# Editing an antibody Fv against an L7Ae-family ribosomal protein

The target is an L7Ae/L30e/S12e/Gadd45 family ribosomal protein from Bacillota.

Target sequence: MVNKIYSMIGIANRAGYLKVGETACVNAIKKNKAKIVLIADDASFNTKKKFVNMCNSKNIAFKIFGKKDEIGYSIGKSSISILAVCNNEFLNGFLKLFDGVSPENN

Starting Fv, numbered sequentially along each chain: VH: EVQLVESGGGLVQPGGSLRLSCAASGFTVNRYYMHWVRQAPGKGLEWVARISRGGRSTRYADSVKGRFTISADTSKNTAYLQMNSLRAEDTAVYYCAKVFNVESSHTLNVWGQGTLVTVSS VL: DIQMTQSPSSLSASVGDRVTITCRASQDIKYESLNLLAWYQQKPGKAPKLLIYWAKALQSGVPSRFSGSGSGTDFTLTISSLQPEDFATYYCQQAYTSPVTFGQGTKVEIK

In silico complex, binder last:
């Protein structure tokens, strides 16, 4: 499940649909290009709060999952706290995968 | 702007039925868990039911199981609560609410204004 | 089911007072790195309004005099200097699993 999420991040990156890192994600959110924002679980609390508040105010979907190092590895980088997915097809693909990442398993 | 607007409340006799609607705007209902929460006059908040993204899973409070059904209609961007076999203790303001992320946390960031259901002879 | 116990049930306070409300979950409500505890404010005749999520993250637009703390099972909402608009009922809520559960509420009244 989580491995499929990291694989889809890699595919979305190669397709050119990711904005990577804090500055690029802020711009993508402000310009309404972000379809879903992905935030590492081990990102700092302040980073998570900042982006969740920003996403909620713009009504942009977000998901917190995974580790900075694993997210970075999936796109050939060392450590990535935050990504913006800027394509509706990939948004729908991620939503399907996220159904299994839950305390309720629903 | 994200909004939830409940409707369908009213006065009903015990044993009767009502269907509550929760019309959503500014977001797509099937992308989020949706909840119904009720509040009896002068009392606290009581969770009633929730429906998962895409409508595949529903959960109910024990007090309403078998009598109430939560559903959603994506084409109308509306969630519903079908209430059957109503009892006096079901008298409450009924709120719909959405969760704040796609992640599964049940933090309720947007609430409707509520609709009153009164169950009385 | 996760029971949420709030204390006190009511309190009287003056403008400018520091107010502290506690909430205890019957089990650990941490998922991954996040405590799935929310605080809501409700004024008479109005819907609840989200104040704090993840135990301590302020929702956008909420004044900085509100703060949350705690971890695991024990949580606290603090209003550092009570204002006239803060007289309301406050609810904690575990956001961890269904059935979703709320504390019984704390009514904050003018002294």
């Amino acid at each position: 499940m989580v491995n499929k999420i990291y694989s889809m991040i890699g595919i979305a990156n190669r397709a050119g649909y990711l904005k990577v890192g804090e500055t690029a994600c802020v711009n993508a959110i402000k310009k309404n290009k972000a379809k879903i924002v992905l935030i590492a679980d081990d990102a700092s609390f302040n980073t998570k709060k900042k982006f969740v508040n920003m996403c909620n105010s713009k009504n942009i979907a977000f998901k917190i999952f995974g580790k900075k190092d694993e997210i970075g590895y999936s796109i050939g980088k060392s450590s990535i706290s935050i990504l913006a997915v800027c394509n509706n097809e990939f948004l729908n693909g991620f939503l399907k995968l996220f159904d299994g990442v839950s305390p309720e398993n629903n | 702007e994200v909004q939830l607007v409940e409707s369908g409340g009213g006065l009903v006799q015990p044993g009767g039925s009502l269907r509550l609607s929760c019309a959503a705007s500014g977001f797509t209902v099937n992308r989020y868990y949706m909840h119904w929460v009720r509040q009896a006059p002068g009392k606290g908040l009581e969770w009633v039911a929730r429906i998962s993204r895409g409508g595949r899973s529903t959960r109910y409070a024990d007090s309403v199981k078998g009598r109430f059904t939560i559903s959603a209609d994506t084409s109308k961007n509306t969630a519903y609560l079908q209430m059957n076999s109503l009892r006096a203790e079901d008298t409450a303001v009924y709120y719909c609410a959405k969760v704040f992320n796609v992640e599964s946390s049940h933090t309720l960031n947007v609430w409707g204004q509520g609709t009153l259901v009164t169950v009385s002879s | 089911d996760i029971q949420m116990t709030q204390s006190p049930s009511s309190l009287s306070a003056s403008v400018g007072d520091r107010v502290t409300i506690t909430c205890r979950a019957s089990q650990d409500i941490k998922y991954e790195s996040l405590n799935l505890l929310a605080w809501y404010q409700q004024k008479p005749g109005k819907a609840p309004k989200l104040l704090i999520y993840w135990a301590k993250a302020l929702q956008s637009g909420v004044p900085s005099r509100f703060s949350g703390s705690g971890s695991g099972t024990d949580f606290t909402l603090t209003i550092s200097s009570l204002q006239p608009e803060d007289f309301a009922t406050y609810y904690c809520q575990q956001a961890y699993t269904s059935p979703v559960t709320f504390g019984q509420g704390t009514k904050v009244e003018i002294k």

All structures here are computed models, and the binding outcomes are predicted from them rather than measured.

## VH N101G

VH N101, in CDR-H3, rests against F62 on a target strand. With glycine there, the modelled interaction gets stronger, and this design becomes the current lead. G101 only grazes F62, but neighbouring VH F100 now reaches target N56. Removing the side chain may let the loop settle more comfortably.

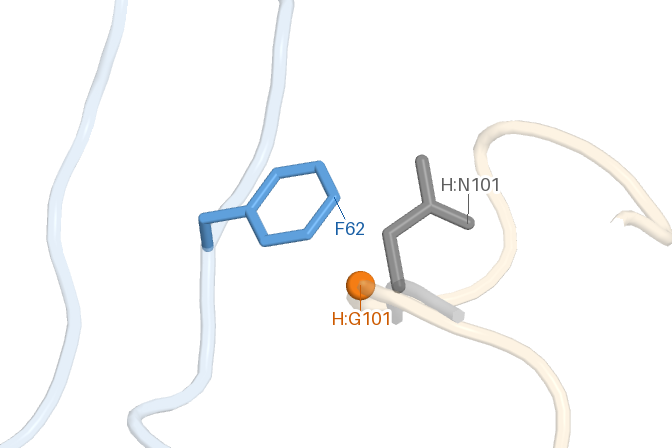
VH N101G beside target F62, with the old side chain gray, the new one orange and target residues blue. Only one of the repeated predictions is pictured each time, with dashes for its possible hydrogen bonds; the text follows the consensus of the predictions, so the two can differ.

## VH R50P and VL L58D

VH R50 in CDR-H2 forms a salt bridge with target E104, while VL L58 in CDR-L2 hydrogen-bonds through its backbone to target N53. The modelled interaction is about the same after both edits, so neither is kept. D58 retains the backbone bond and adds a salt bridge to target K49, but P50 loses contact and the bridge from VH E103 to target K63 disappears. Gains and losses may cancel.

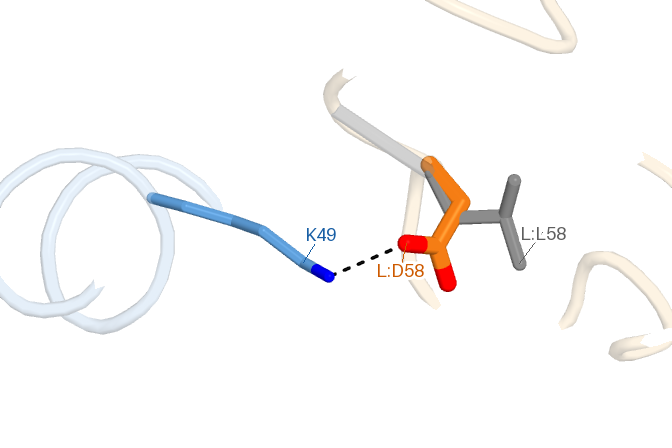
VL L58D with target K49.

## VH F100Q and VL Y96L

VH F100 lies against target V52, N56 and F62, and VL Y96 in CDR-L3 against target P103. Replacing both aromatics strengthens the modelled interaction, and the pair is carried forward. Q100 stays on F62 and hydrogen-bonds to N56, whereas L96 only brushes P103 and E104. An amide plausibly suits this partly polar spot, though either edit could be responsible.

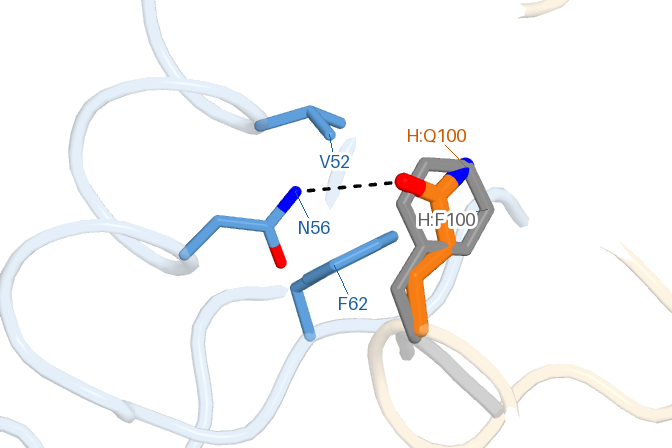
VH F100Q with target V52, N56 and F62.

## VH V102F

VH V102 pairs its backbone with target F62 and sets its side chain against target K63 and L95. Phenylalanine makes the modelled interaction much weaker, and the current lead stands. The backbone bond survives and the ring reaches target L95 and F98, but both this residue and VH E103 lose K63, salt bridge included. The ring is probably too bulky to fit without disturbing its neighbour.

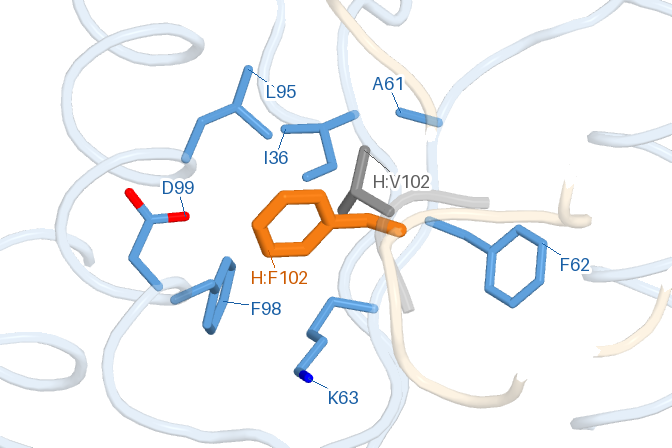
VH V102F among target I36, A61, F62, K63, L95, F98 and D99.

## VH R31W and Q100L, VL W54Q and T97H

VH R31 in CDR-H1 touches target L95, and VH Q100 contacts target N56 and F62. VL W54 in CDR-L2 covers target F45, K48, V52 and I64, while VL T97 skims target E104. Together these edits leave the modelled interaction far weaker and are dropped. No reliable binding arrangement emerges, so new contacts cannot be read. Losing the tryptophan's broad hydrophobic cover is one plausible cause among several.

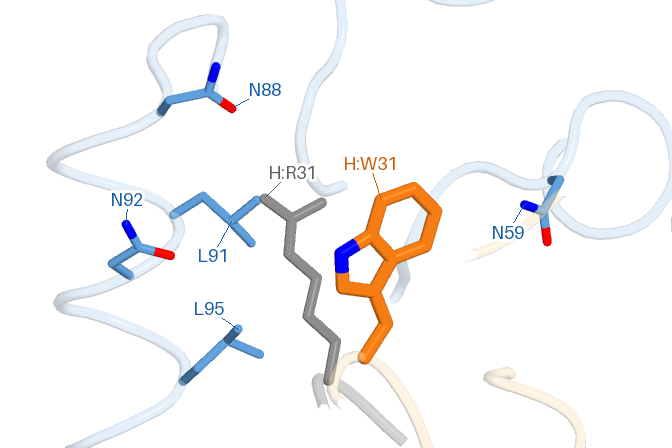
VH R31W overlaid on the earlier design's pose, near target N59, N88, L91, N92 and L95.

## VH G101T, V102G and N109D, VL L96Y

In CDR-H3, G101 sits lightly by target N56 and F62, V102 holds the target strand and L95, and N109 hydrogen-bonds to target N56. VL L96 grazes target P103 and E104. The modelled interaction weakens sharply, and the edits are discarded.

T101 meets target A61 and Y96 regains P103, but G102 loses the backbone pairing. Both VH Q100 and D109 lack bonds to N56, and VH E103 loses its bond to the target I64 backbone. The loop seems to have loosened along its length.

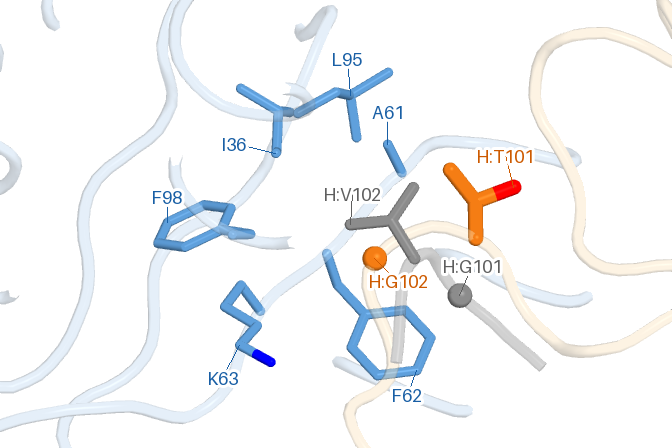
VH V102G and G101T with target I36, A61, F62, K63, L95 and F98.

## VH S105T, VL K30R, E32Q and A95G

VH S105 only just reaches target P103. VL E32 in CDR-L1 lies against target D41, acid beside acid, while VL K30 and A95 make no lasting contact. This time the modelled interaction gets stronger, and all four edits enter the current lead.

Q32 keeps the D41 contact without the like charge, T105 settles against P103, and VH V102 extends to target F98. Relieved repulsion and closer packing are both reasonable explanations. R30 and G95 remain off the target.

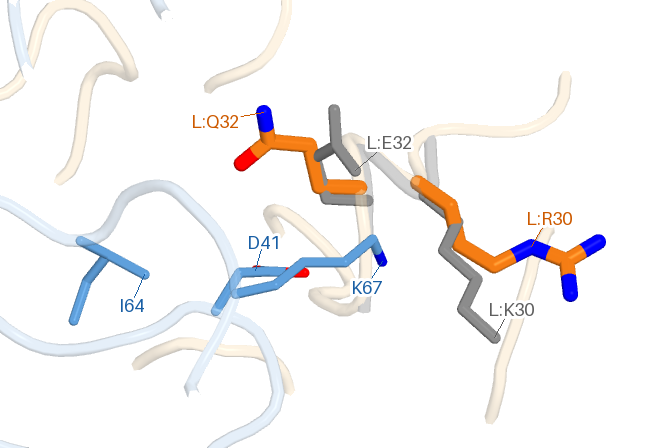
VL E32Q and K30R near target D41, I64 and K67.

## VH E103W, VL Y53S, W54Y and S98Y

VH E103 lies along target F62 and K63, with a salt bridge to K63 and a hydrogen bond to the I64 backbone. Framework residue VL Y53 contacts target V52 and hydrogen-bonds to N53, VL W54 covers the patch around target F45, and VL S98 bonds to target E104.

The result is a far weaker modelled interaction, and nothing is retained. The model cannot place the Fv with confidence. With so many anchoring side chains changed at once, the cause cannot be narrowed down.

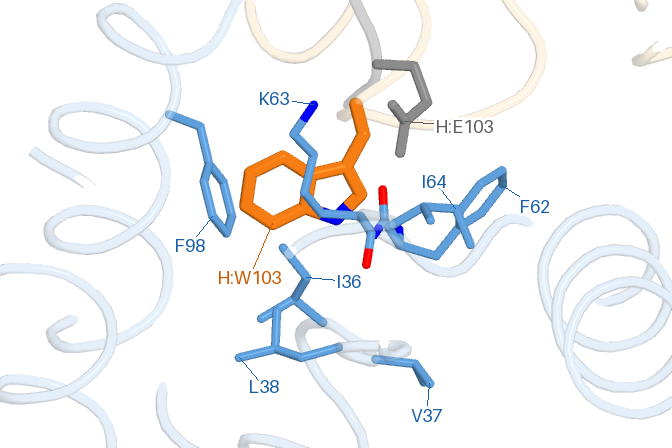
VH E103W superimposed on the earlier design's pose, with target I36, V37, L38, F62, K63, I64 and F98.

## VH S104L

VH S104 hydrogen-bonds to the backbone of target V101 and touches S102, where the C-terminal tail begins. Leucine weakens the modelled interaction and is not kept. It contacts S102 and P103 but cannot make the hydrogen bond, and VH R53, R59 and V102 all give up contacts with target F98 or N106. The larger side chain may be crowding this end of the target.

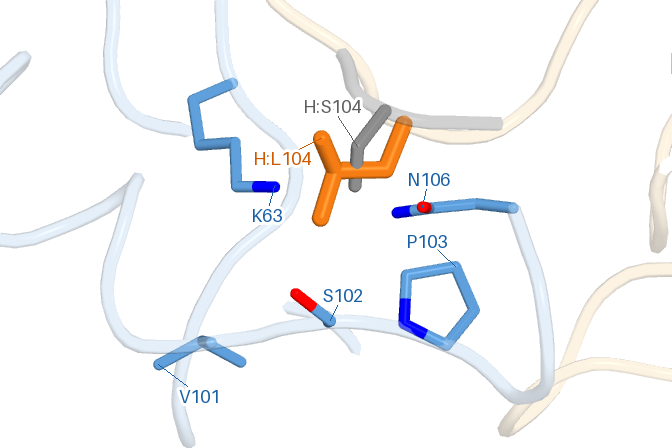
VH S104L with target K63, V101, S102, P103 and N106.

## VH K98T and VL Y53L

VH K98, at the base of CDR-H3, has no persistent target contact, whereas VL Y53 engages V52 and N53 on a target helix. The modelled interaction becomes much weaker, leaving the current lead unchanged. Neither new residue holds the target, and several VH contacts rearrange. Leucine probably lacks the tyrosine's reach and certainly lacks its hydroxyl, although K98 could also be supporting the loop.

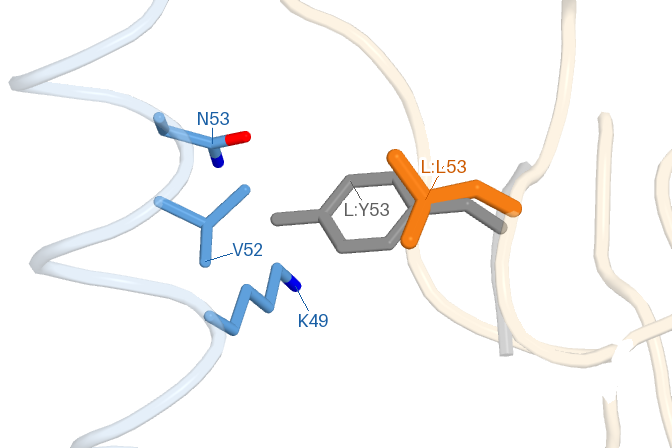
VL Y53L facing target K49, V52 and N53.

## VH T105N and H106R, VL L58H

VH T105 rests on target P103, VH H106 hydrogen-bonds to target E104, and VL L58 makes its backbone bond to target N53. These edits are set aside after a large weakening of the modelled interaction. H58 preserves the backbone bond, but N105 leaves P103, and R106 forms no salt bridge despite passing close to E104. VH R59 also releases target N106, suggesting a poorer hold on the tail.

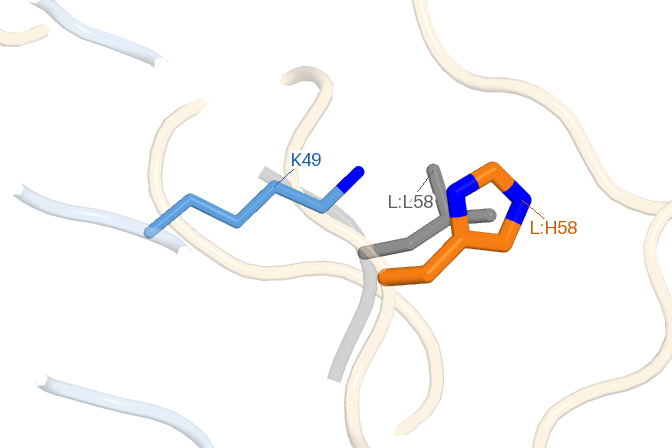
VL L58H near target K49.

## VH K98A, VL S33L and Y53N

VL S33 in CDR-L1 hydrogen-bonds to target D41 and K48, VL Y53 sits on target V52 and N53, and VH K98 stays clear of the target. Here the modelled interaction gets far weaker, so the current lead holds. No trustworthy pose is available to inspect. Leucine cannot supply the serine's side-chain bonds, but this design also removes Y53, as did two other much weaker ones.

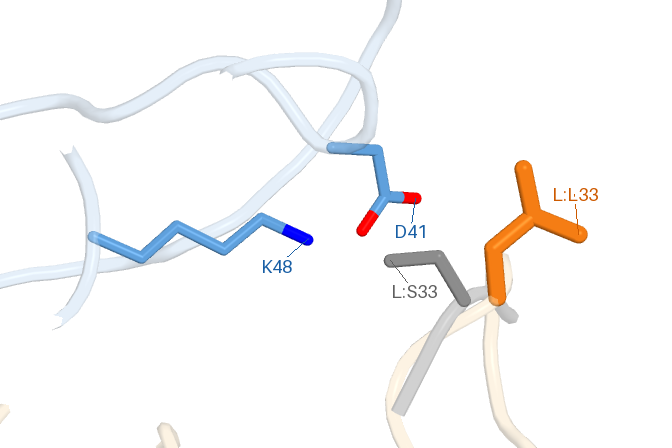
VL S33L placed on the earlier design's pose, beside target D41 and K48.

## VH S104A and T107I, VL L58G

VH S104 contacts target V101 and S102, VH T107 has no regular partner on the target, and VL L58 bonds to target N53 through its backbone. A stronger modelled interaction makes this design the current lead.

A104 stays against S102 and gains a backbone bond to target N106. VH R50 switches from target E104 to N106, which VH H106 now touches too. G58 keeps the N53 bond, and I107 makes no contact. Since alanine and leucine both lack serine's hydroxyl, the contrast with S104L suggests that size matters at VH 104, though the accompanying edits may contribute.

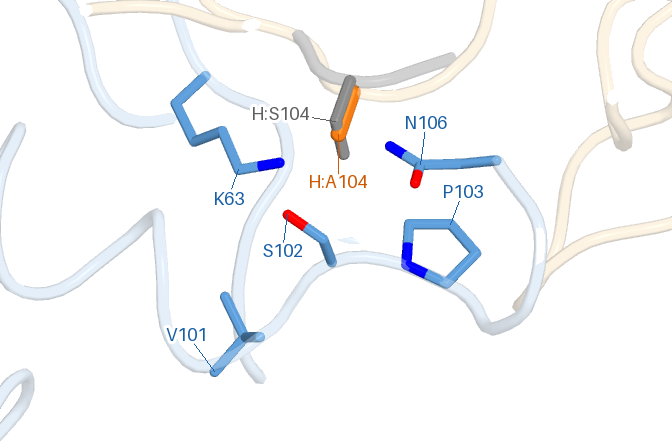
VH S104A with target K63, V101, S102, P103 and N106.

## VH V102I and VL S60G

VH V102 pairs with the target F62 backbone and nestles against K63, L95 and F98. VL S60 skirts target N53 and S57. The modelled interaction is essentially unchanged, and neither edit is adopted. I102 keeps the valine's contacts and adds target I36, while G60 remains peripheral. The site apparently tolerates one more carbon without clear benefit.

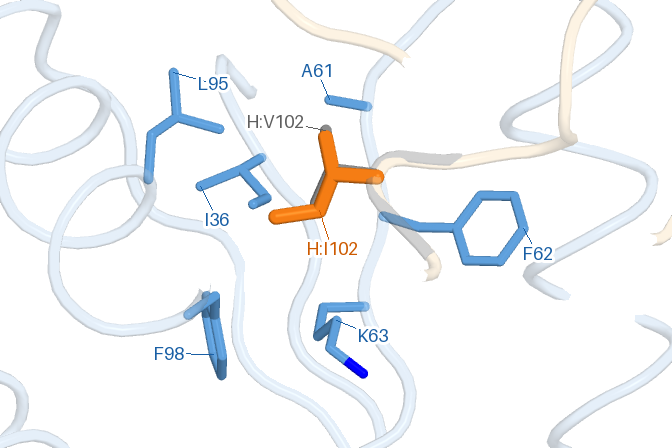
VH V102I among target I36, A61, F62, K63, L95 and F98.

## VH R50N and E103Y, VL K56V and S60H

VH R50 hydrogen-bonds to target N106, and VH E103 binds along target F62 to I64. VL K56 lies against target F45, and VL S60 is at the rim near target N53 and S57. The modelled interaction gets much weaker, and the edits are not taken up.

V56 keeps F45 and H60 gains target N56 and S57, but N50 loses contact, and Y103 touches only K63, without the salt bridge or the I64 bond. Given that an earlier design tolerated R50P, E103Y is the likelier culprit, although R50 had a different partner then.

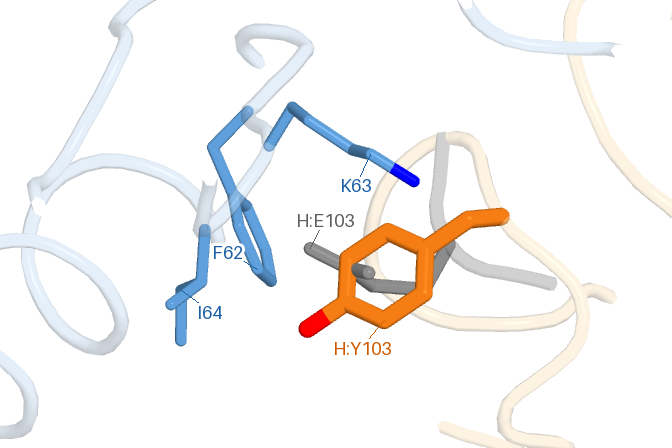
VH E103Y with target F62, K63 and I64.

## What the target wants from a binder

The best design carries VH F100Q, N101G, S104A, S105T and T107I, with VL K30R, E32Q, L58G, A95G and Y96L. Its modelled interaction is far stronger than the starting one, and its interface is confidently predicted.

Its sequence: VH: EVQLVESGGGLVQPGGSLRLSCAASGFTVNRYYMHWVRQAPGKGLEWVARISRGGRSTRYADSVKGRFTISADTSKNTAYLQMNSLRAEDTAVYYCAKVQGVEATHILNVWGQGTLVTVSS VL: DIQMTQSPSSLSASVGDRVTITCRASQDIRYQSLNLLAWYQQKPGKAPKLLIYWAKAGQSGVPSRFSGSGSGTDFTLTISSLQPEDFATYYCQQGLTSPVTFGQGTKVEIK

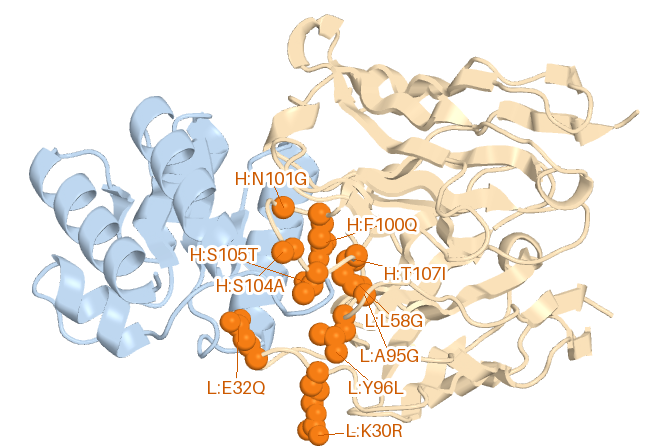
The whole final complex, with the target pale blue, the binder pale orange and side chains that differ from the start as orange spheres.

The predictions favor a CDR-H3 that runs along the target's F62–I64 strand. That means glycine at VH 101, valine or isoleucine at VH 102 against target L95 and F98, and glutamate at VH 103 for target K63. Amides at VH 100 and 109 suit target N56. Against the tail, they favor a small residue at VH 104 and threonine at VH 105. VH R53 and R56 pair with target D99, though neither was varied.

On VL, the favored arrangement keeps W54 over target F45, V52 and I64, Y53 on target V52 and N53, and S33 with a neutral residue at 32 beside target D41. VL 58 binds through its backbone and can do without a side chain.

The clearest things to avoid are an aromatic ring at VH 102 and a bulky residue at VH 104, each tested alone. Replacing VH E103, VL Y53 or VL W54 always accompanies a much weaker predicted interaction, but only ever alongside other edits.